The surface that this binder covers on dephospho-CoA kinase from Betaproteobacteria centres on a beta strand flanked by helices, one bearing arginines and another a histidine and several leucines. The binder is a 67-residue miniprotein that lays its third strand along the target's strand, with its first helix alongside.

Target sequence: MAAPAPLQGTSRCIGLTGGIGSGKSTVARLFETHFAIGLVDADAVSRRLTAAGGAAVPAIAARFGPAFVTADGAMDRARMRALVFADRSARQALEQLLHPLIFEAIDARVHALRAQGMRDVLLDIPLLVESPHWPARLQHIIVVDCPPAVQLARVVQRSALPAQQVQAIIASQASRTQRLRFADSVVANDAIDLATLATHVTALGQLLRLPVRAAVAPGA

Starting binder sequence: RWSPDRRFLVVALFKRADDPQGRWNAERFDFNSHDEALRMYEYLLERLASLAADGKLTGHNIVLARL

Computed backbone of the complex, before any changes:
Amino acid sequence: MAAPAPLQGTSRCIGLTGGIGSGKSTVARLFETHFAIGLVDADAVSRRLTAAGGAAVPAIAARFGPAFVTADGAMDRARMRALVFADRSARQALEQLLHPLIFEAIDARVHALRAQGMRDVLLDIPLLVESPHWPARLQHIIVVDCPPAVQLARVVQRSALPAQQVQAIIASQASRTQRLRFADSVVANDAIDLATLATHVTALGQLLRLPVRAAVAPGA
Amino acid sequence: RWSPDRRFLVVALFKRADDPQGRWNAERFDFNSHDEALRMYEYLLERLASLAADGKLTGHNIVLARL
């Protein structure tokens, strides 16, 4: 019998990024709620690759030793974090190891979403601008923008992290100016309520001609 | 990179504190240059935040979009 029918339509990959505390995850949820768009969470992909049974774990054990694998077979995140913070060469080695696996996994997820008929896929990528490879793969980049002082206040209020540590994270990320230069679209999330943010996310999605969710079927 | 018909839209949304009905206002600015659109976005962001800090606005937001 014949092979499955070929896929209908094409996928547009749209990057979504923003600094820590910018509200990027809220914006991602709003896009997913109001539009028929596939959502790929790059952090979730990375965590799955290094979780128990993840595709990266054998390579991590080979490159860094068995001490970097937990008893249940996952990468030891605390030990790895301590190593890569203290050792630039180790950080580069981990990044080189993970980078192709992350891209393969995201490509596979995008392909699967396209096979399901999704025209557009939103890639939620926290360090998009910092990546030498992501910008060239994307048809559109949406930046969730907020001032660094707002980022700091939000993260300190919502987490147990000391302000000095949060400031170091903000400083390690692309500057606001660098992010804005990469942005095809910008959503400001400075000092607005959720209802206002939702209205502007849906307006942006309409301007970008994102597919709308199917209306309730007639006669339903 | 440039498209012959590339357009950038900046929309400022705001509520005036002196409007008893609390209505949203919208101002739209069209550009064919990304740098000009970004300059307008940053100017409006700073301006609206300043007005809000002075108690002149009860709500504001800004969107930039490449069409």
């Amino acid at each position: 019998m014949a092979a499955p029918a070929p896929l209908q339509g094409t996928s547009r990959c749209i990057g979504l990024t923003g600094g820590i505390g910018s509200g990027k995850s809220t914006v991602a949820r709003l896009f997913e709620t109001h539009f028929a768009i596939g959502l790929v969470d790059a952090d979730a992909v990375s965590r799955r690759l290094t979780a128990a049974g993840g595709a990266a774990v054998p390579a991590i054990a080979a490159r860094f030793g068995p001490a970097f694998v937990t008893a249940d077979g996952a990468m030891d995140r605390a030990r790895m974090r301590a190593l890569v913070f203290a050792d630039r060469s180790a950080r580069q080695a981990l990044e080189q190891l993970l980078h192709p696996l992350i891209f393969e996994a995201i490509d596979a997820r995008v392909h699967a979403l396209r096979a399901q008929g999704m025209r557009d896929v939103l890639l939620d990528i926290p360090l998009l601008v910092e990546s030498p490879h992501w910008p060239a793969r994307l048809q559109h980049i949406i930046v969730v923008d907020c001032p660094p002082a707002v980022q700091l206040a939000r993260v300190v209020q919502r987490s147990a992290l000391p302000a000095q540590q949060v400031q170091a994270i903000i400083a390690s990320q692309a500057s606001r100016t660098q992010r804005l230069r990469f942005a095809d679209s910008v959503v400001a999330n400075d000092a607005i309520d959720l209802a206002t943010l939702a209205t502007h996310v849906t307006a942006l999605g309409q301007l970008l001609r994102l597919p709308v969710r199917a209306a309730v079927a007639p006669g339903a | 990179r440039w498209s012959p018909d590339r357009r950038f839209l900046v929309v400022a949304l705001f509520k005036r504190a002196d409007d008893p009905q609390g209505r949203w206002n919208a101002e739209r600015f069209d550009f064919n240059s990304h740098d000009e659109a970004l300059r307008m976005y940053e100017y409006l962001l700073e301006r609206l935040a300043s007005l809000a800090a002075d108690g002149k606005l009860t709500g504001h937001n800004i969107v930039l979009a490449r069409l």

Everything said here about structure and binding comes from computational prediction, not measurement. Each candidate makes one edit to the parent, the best design so far, and is compared with it. Binder residues are numbered 1 to 67, and every residue numbered above 100 belongs to the target.

The first candidate changes arginine 66 to tyrosine, in the binder's third strand, and is predicted to bind much more weakly. Arg66 forms a salt bridge with the target's Asp184, pairs with its backbone, and hydrogen bonds to the backbone of Gln139. The tyrosine version cannot be placed reliably on the target, so its contacts are unknown, but losing the positive charge beside Asp184 is a plausible cause.

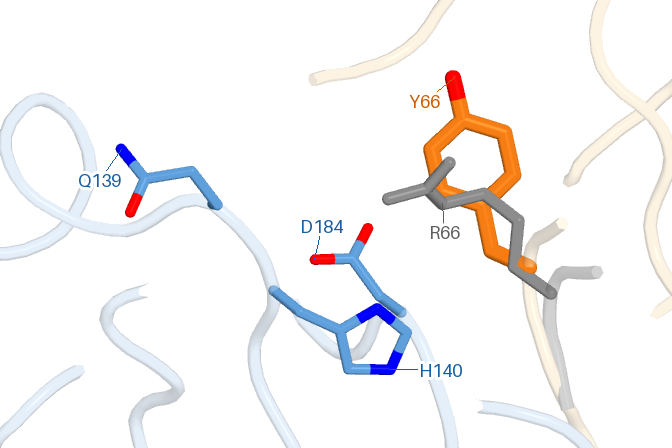
Arginine 66 to tyrosine, with the old side chain in gray, the new one in orange, and the target's Gln139, His140 and Asp184 in blue. In every panel, a dashed line is a polar contact in that particular model; some don't hold up in repeat predictions, and the text doesn't count them.

Changing asparagine 61 to tryptophan, in the same strand, leaves predicted binding about the same. Asn61 rests against Ile192 and hydrogen bonds to His200, whereas the larger ring spreads over Thr199, His200 and Ala203. The hydrogen bond goes, as do contacts made by the binder's Leu13, Trp24 and Leu67, so gains and losses may cancel. The starting design remains the parent.

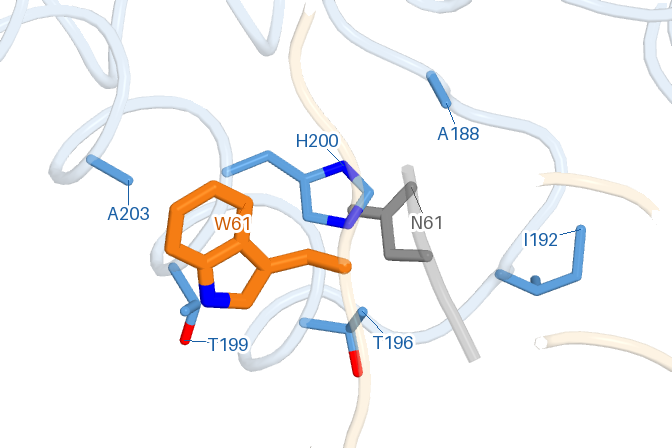
Asparagine 61 to tryptophan, near the target's Ile192, Thr199, His200 and Ala203.

With leucine 38 to tyrosine, in the first helix, the design is predicted to bind far more weakly. Leu38 makes a nonpolar contact with the target's Leu180. No dependable arrangement of the complex emerges with tyrosine, whose longer, rigid side chain may not fit the space.

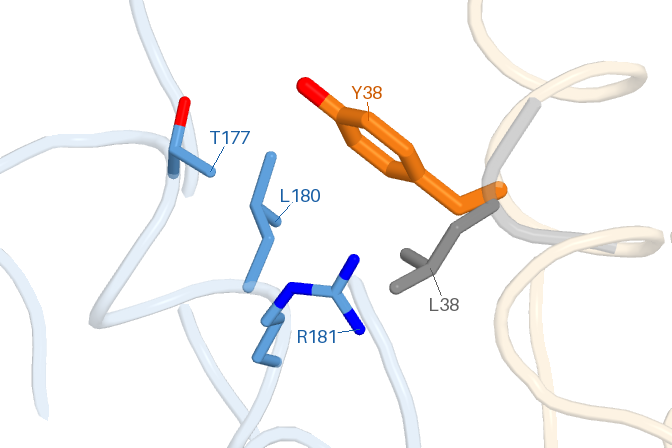
Leucine 38 to tyrosine, with the target's Thr177, Leu180 and Arg181.

The edit of glycine 59 to histidine, in the third strand, gives a candidate predicted to bind more tightly. Glycine has no lasting contact with the target, and histidine only grazes Asp193 and Thr196. Elsewhere, a salt bridge appears between the binder's Glu42 and the target's Arg176, so the benefit may come partly from a shift in how the binder sits. This candidate becomes the parent.

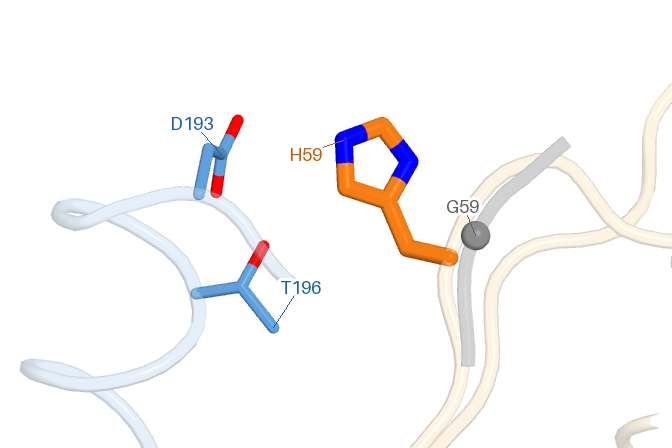
Glycine 59 to histidine, beside the target's Asp193 and Thr196.

On this parent, asparagine 61 to tryptophan is predicted to weaken binding. Here Asn61 hydrogen bonds to both His200 and the backbone of Ala188. Tryptophan keeps a bond to His200 and reaches Ala203, but it gives up Ala188, and the binder's Val63 loses touch with His200. The same edit can fare differently on different parents, perhaps because the residue it replaces is doing a different job.

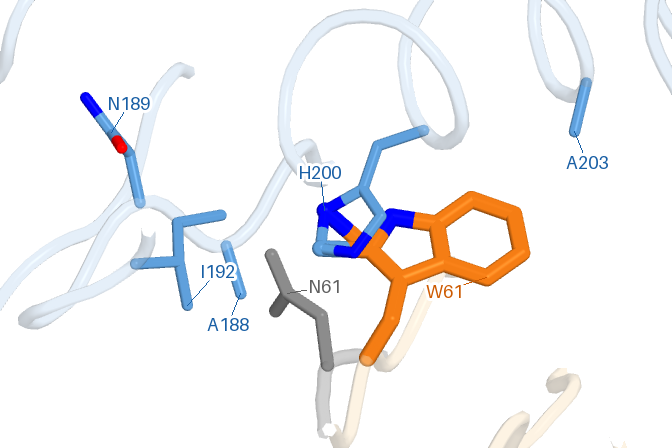
Asparagine 61 to tryptophan, among the target's Ala188, His200 and Ala203.

A candidate with leucine 64 to methionine is predicted to bind about as tightly as the parent. Either residue lies against Val186 and joins the third strand to it through a backbone hydrogen bond. Methionine is similarly nonpolar and close in size, which probably explains the tie, and Leu64 stays.

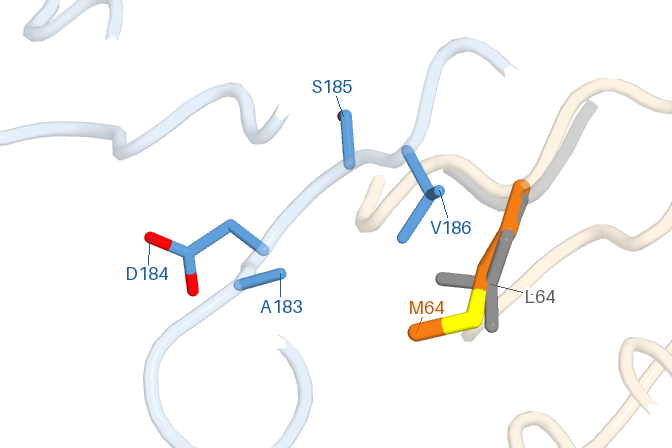
Leucine 64 to methionine, alongside target residues Ala183 to Val186.

Editing histidine 34 to arginine, in the first helix, makes predicted binding weaker. His34 leans on Arg181 and hydrogen bonds to the backbone of Ala183. Arginine does both and adds a salt bridge to Asp184, but the binder's Arg1 loses its own bridge to that aspartate, and Arg66 loses a hydrogen bond to His140. The new charge seems to compete for a partner that is already engaged.

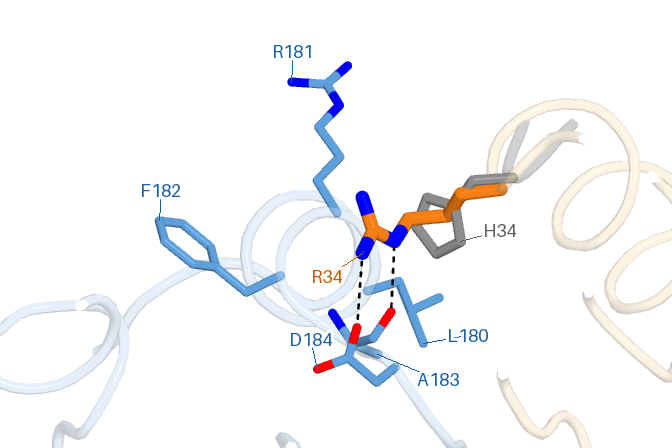
Histidine 34 to arginine, with the target's Arg181, Ala183 and Asp184.

Next comes isoleucine 62 to valine, in the third strand, and the design is predicted to bind more tightly. Both residues only brush Val186 and Ala188, so the contacts do not explain the gain. Valine is a carbon smaller and well suited to strands, which might help the binder's own fold. Val62 joins His59 in the parent.

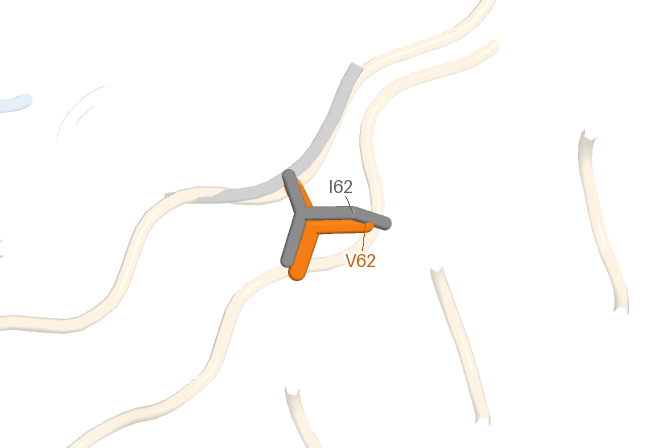
Isoleucine 62 to valine, with no target residue near enough to be drawn.

Predicted binding is essentially unchanged by aspartate 35 to glutamate, in the first helix. Asp35 forms a salt bridge with Arg181, while the longer glutamate finds no steady partner on the target. That bridge apparently contributes little, as is common for charge pairs exposed to water. The edit is not kept.

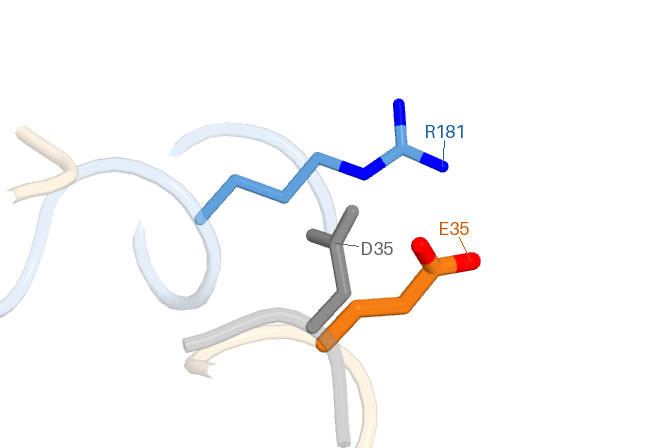
Aspartate 35 to glutamate, near the target's Arg181.

The candidate that changes histidine 34 to isoleucine is predicted to bind much more weakly. Isoleucine's side chain cannot hydrogen bond to Ala183 and scarcely reaches Arg181. The binder's Leu13, Tyr41 and Asn61 also lose close contact with His200, Asp145 and Ala188, respectively, suggesting that position 34 helps seat the whole binder.

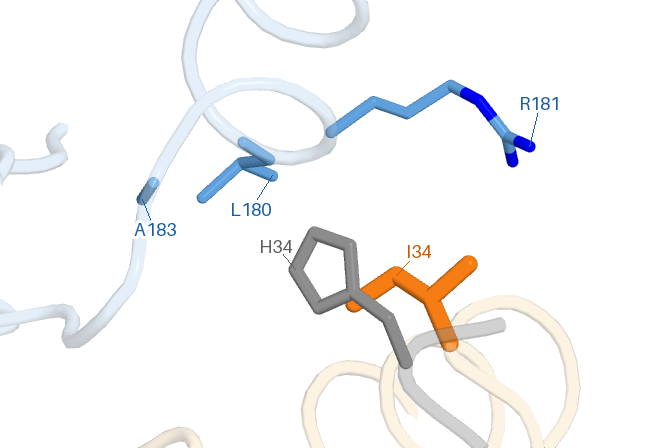
Histidine 34 to isoleucine, with the target's Leu180, Arg181 and Ala183.

For histidine 34 to tyrosine, the prediction is also far weaker binding. Tyrosine stays against Arg181 and hydrogen bonds to the backbones of Leu180 and Ala183, although the binder's Tyr41 no longer rests on Asp145. These contacts hardly account for so large a drop. Possibly the longer ring makes its bonds only by displacing the helix.

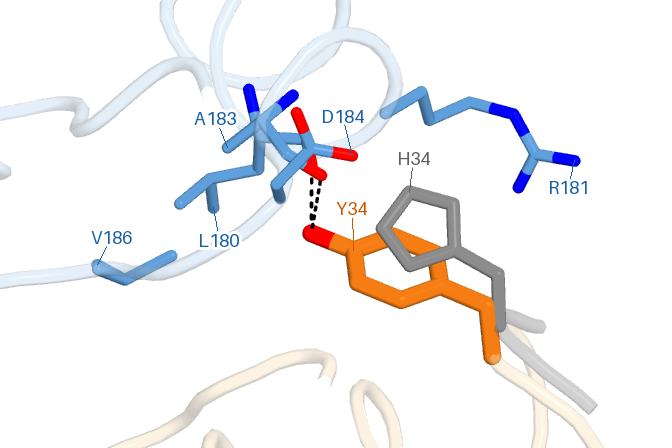
Histidine 34 to tyrosine, among the target's Leu180, Arg181, Ala183 and Asp184.

Changing leucine 9 to tryptophan, in the first strand, yields a design predicted to bind more weakly. Both side chains meet the target's Leu207, so the contacts offer no clear reason. The bulky ring gains no new partner and may simply be harder to accommodate.

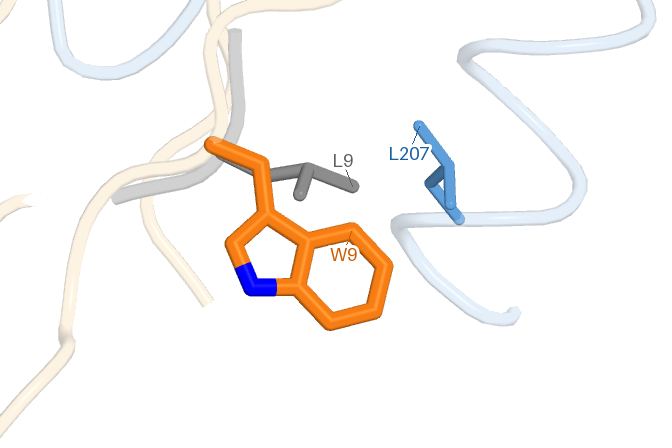
Leucine 9 to tryptophan, beside the target's Leu207.

With leucine 64 to lysine, the binder is expected to hold the target more weakly. Lysine preserves leucine's contacts with Val186 and adds hydrogen bonds to the backbones of Ala183 and Asp184, but the bridge from Glu42 to Arg176 disappears. Drawing a charged group out of water is costly, and the new bonds may not repay that cost.

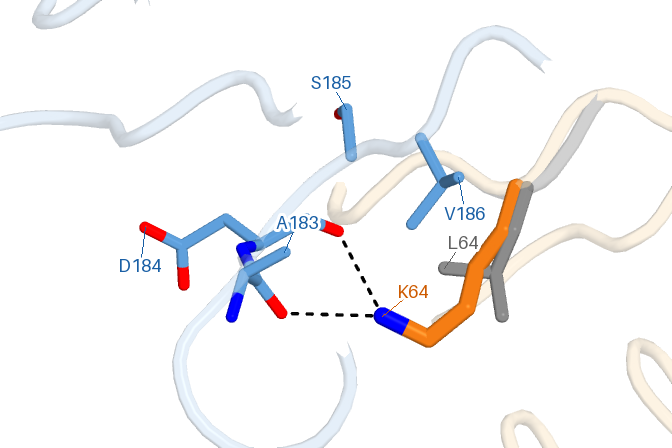
Leucine 64 to lysine, alongside target residues Ala183 to Val186.

The edit of histidine 34 to leucine sharply weakens predicted binding. Leucine still lies against Arg181 but cannot make the hydrogen bond to Ala183, and nothing is lost elsewhere. This points to the value of that bond. Since arginine and tyrosine keep it and still fall behind, histidine's size and shape probably matter too.

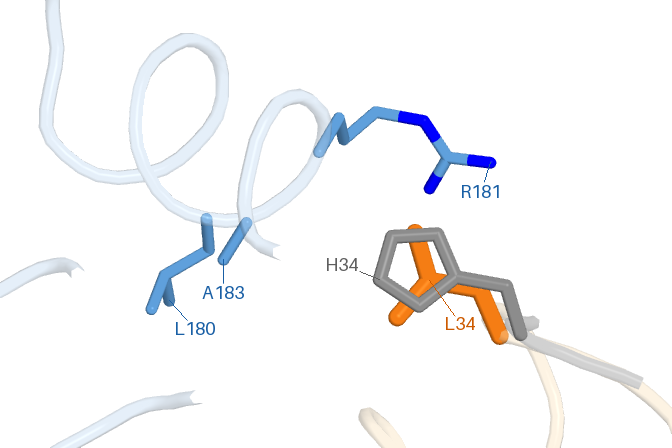
Histidine 34 to leucine, with the target's Leu180, Arg181 and Ala183.

A candidate carrying phenylalanine 8 to proline, in the first strand, is predicted to bind more weakly. Phe8 only skims Asp184, and proline makes no lasting contact. Farther away, His34 loses its bond to Ala183, Leu13 parts from His200, and Val63 from Leu204. Proline lacks a backbone amide hydrogen and tends to distort strands, so it may disturb the sheet that positions these residues.

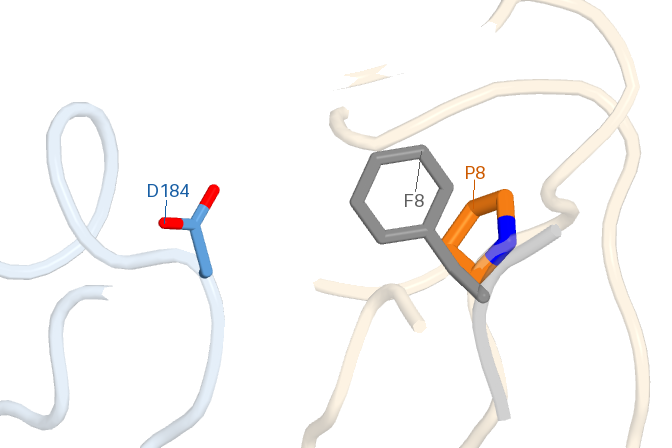
Phenylalanine 8 to proline, near the target's Asp184.

When the edit is asparagine 61 to glycine, the design is predicted to bind more tightly. Asparagine's hydrogen bonds to Ala188 and His200 vanish, leaving just a glancing contact with His200. The lost contacts cannot explain a gain, but removing the side chain may let the strand settle more comfortably against the target. Gly61 is carried forward into the parent.

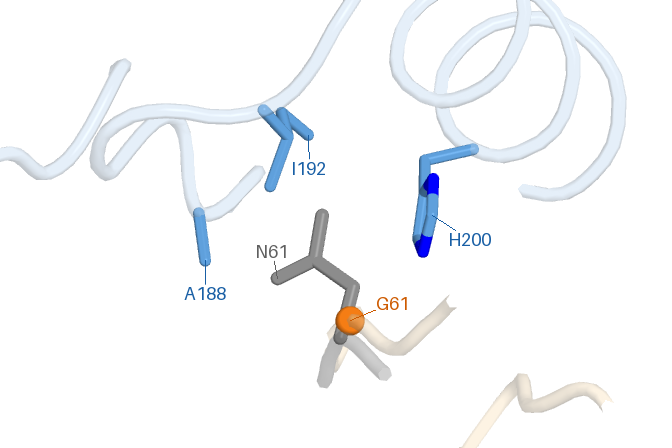
Asparagine 61 to glycine, with the target's Ala188, Ile192 and His200.

Changing glycine 61 to leucine gives a candidate predicted to bind more weakly. Leucine presses against Thr196 and His200, and the backbone of Val62 gains a hydrogen bond to His200. In exchange, Leu13 loses His200, Trp24 loses Thr196, and Tyr41 loses Leu180. As with tryptophan, bulk here seems to win local contacts at the expense of others, and glycine stays.

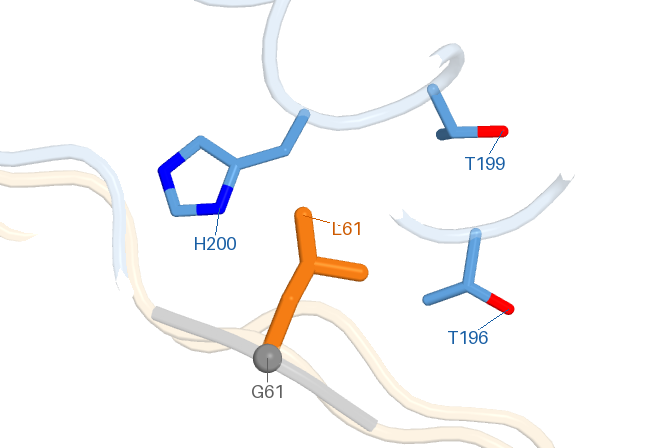
Glycine 61 to leucine, beside the target's Thr196, Thr199 and His200.

The best design of the series combines glycine 59 to histidine, isoleucine 62 to valine and asparagine 61 to glycine. It is predicted to bind much more tightly than the starting design, and its interface is modelled with confidence.

Final binder sequence: RWSPDRRFLVVALFKRADDPQGRWNAERFDFNSHDEALRMYEYLLERLASLAADGKLTHHGVVLARL

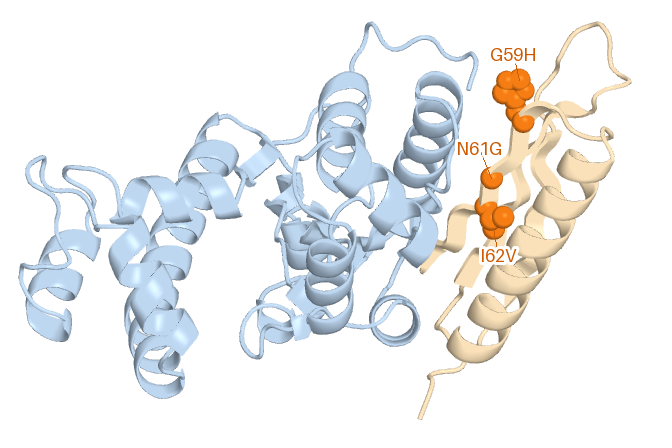
The whole final complex, with the target in pale blue, the binder in pale orange, and side chains that differ from the start as orange spheres.

Against this target, the predictions favor a binder whose third strand pairs backbone to backbone with the target's, with Val62 opposite Ala188, Leu64 opposite Val186 and Arg66 opposite Asp184. Along that strand they prefer histidine at 59, glycine at 61, valine at 62, a nonpolar leucine or methionine at 64, and arginine at 66 to meet the charge of Asp184. In the first helix they favor histidine at 34, bonded to the backbone of Ala183, and leucine at 38 against Leu180, while either acidic residue serves at 35. Leucine is preferred to tryptophan at 9, beside Leu207.

Other contacts in the final model are untested by any edit: Tyr41 hydrogen bonds to Asp145, Glu42 pairs with Arg176, and Leu13, Trp24, Val63, Ala65 and Leu67 cover the target's helix from Thr196 to Leu207. The predictions argue against tyrosine at 38 or 66, bulk at 61, lysine at 64, proline at 8, and every replacement tried for His34. They also caution against judging an edit by its new contacts alone, since these often come with losses elsewhere in the interface.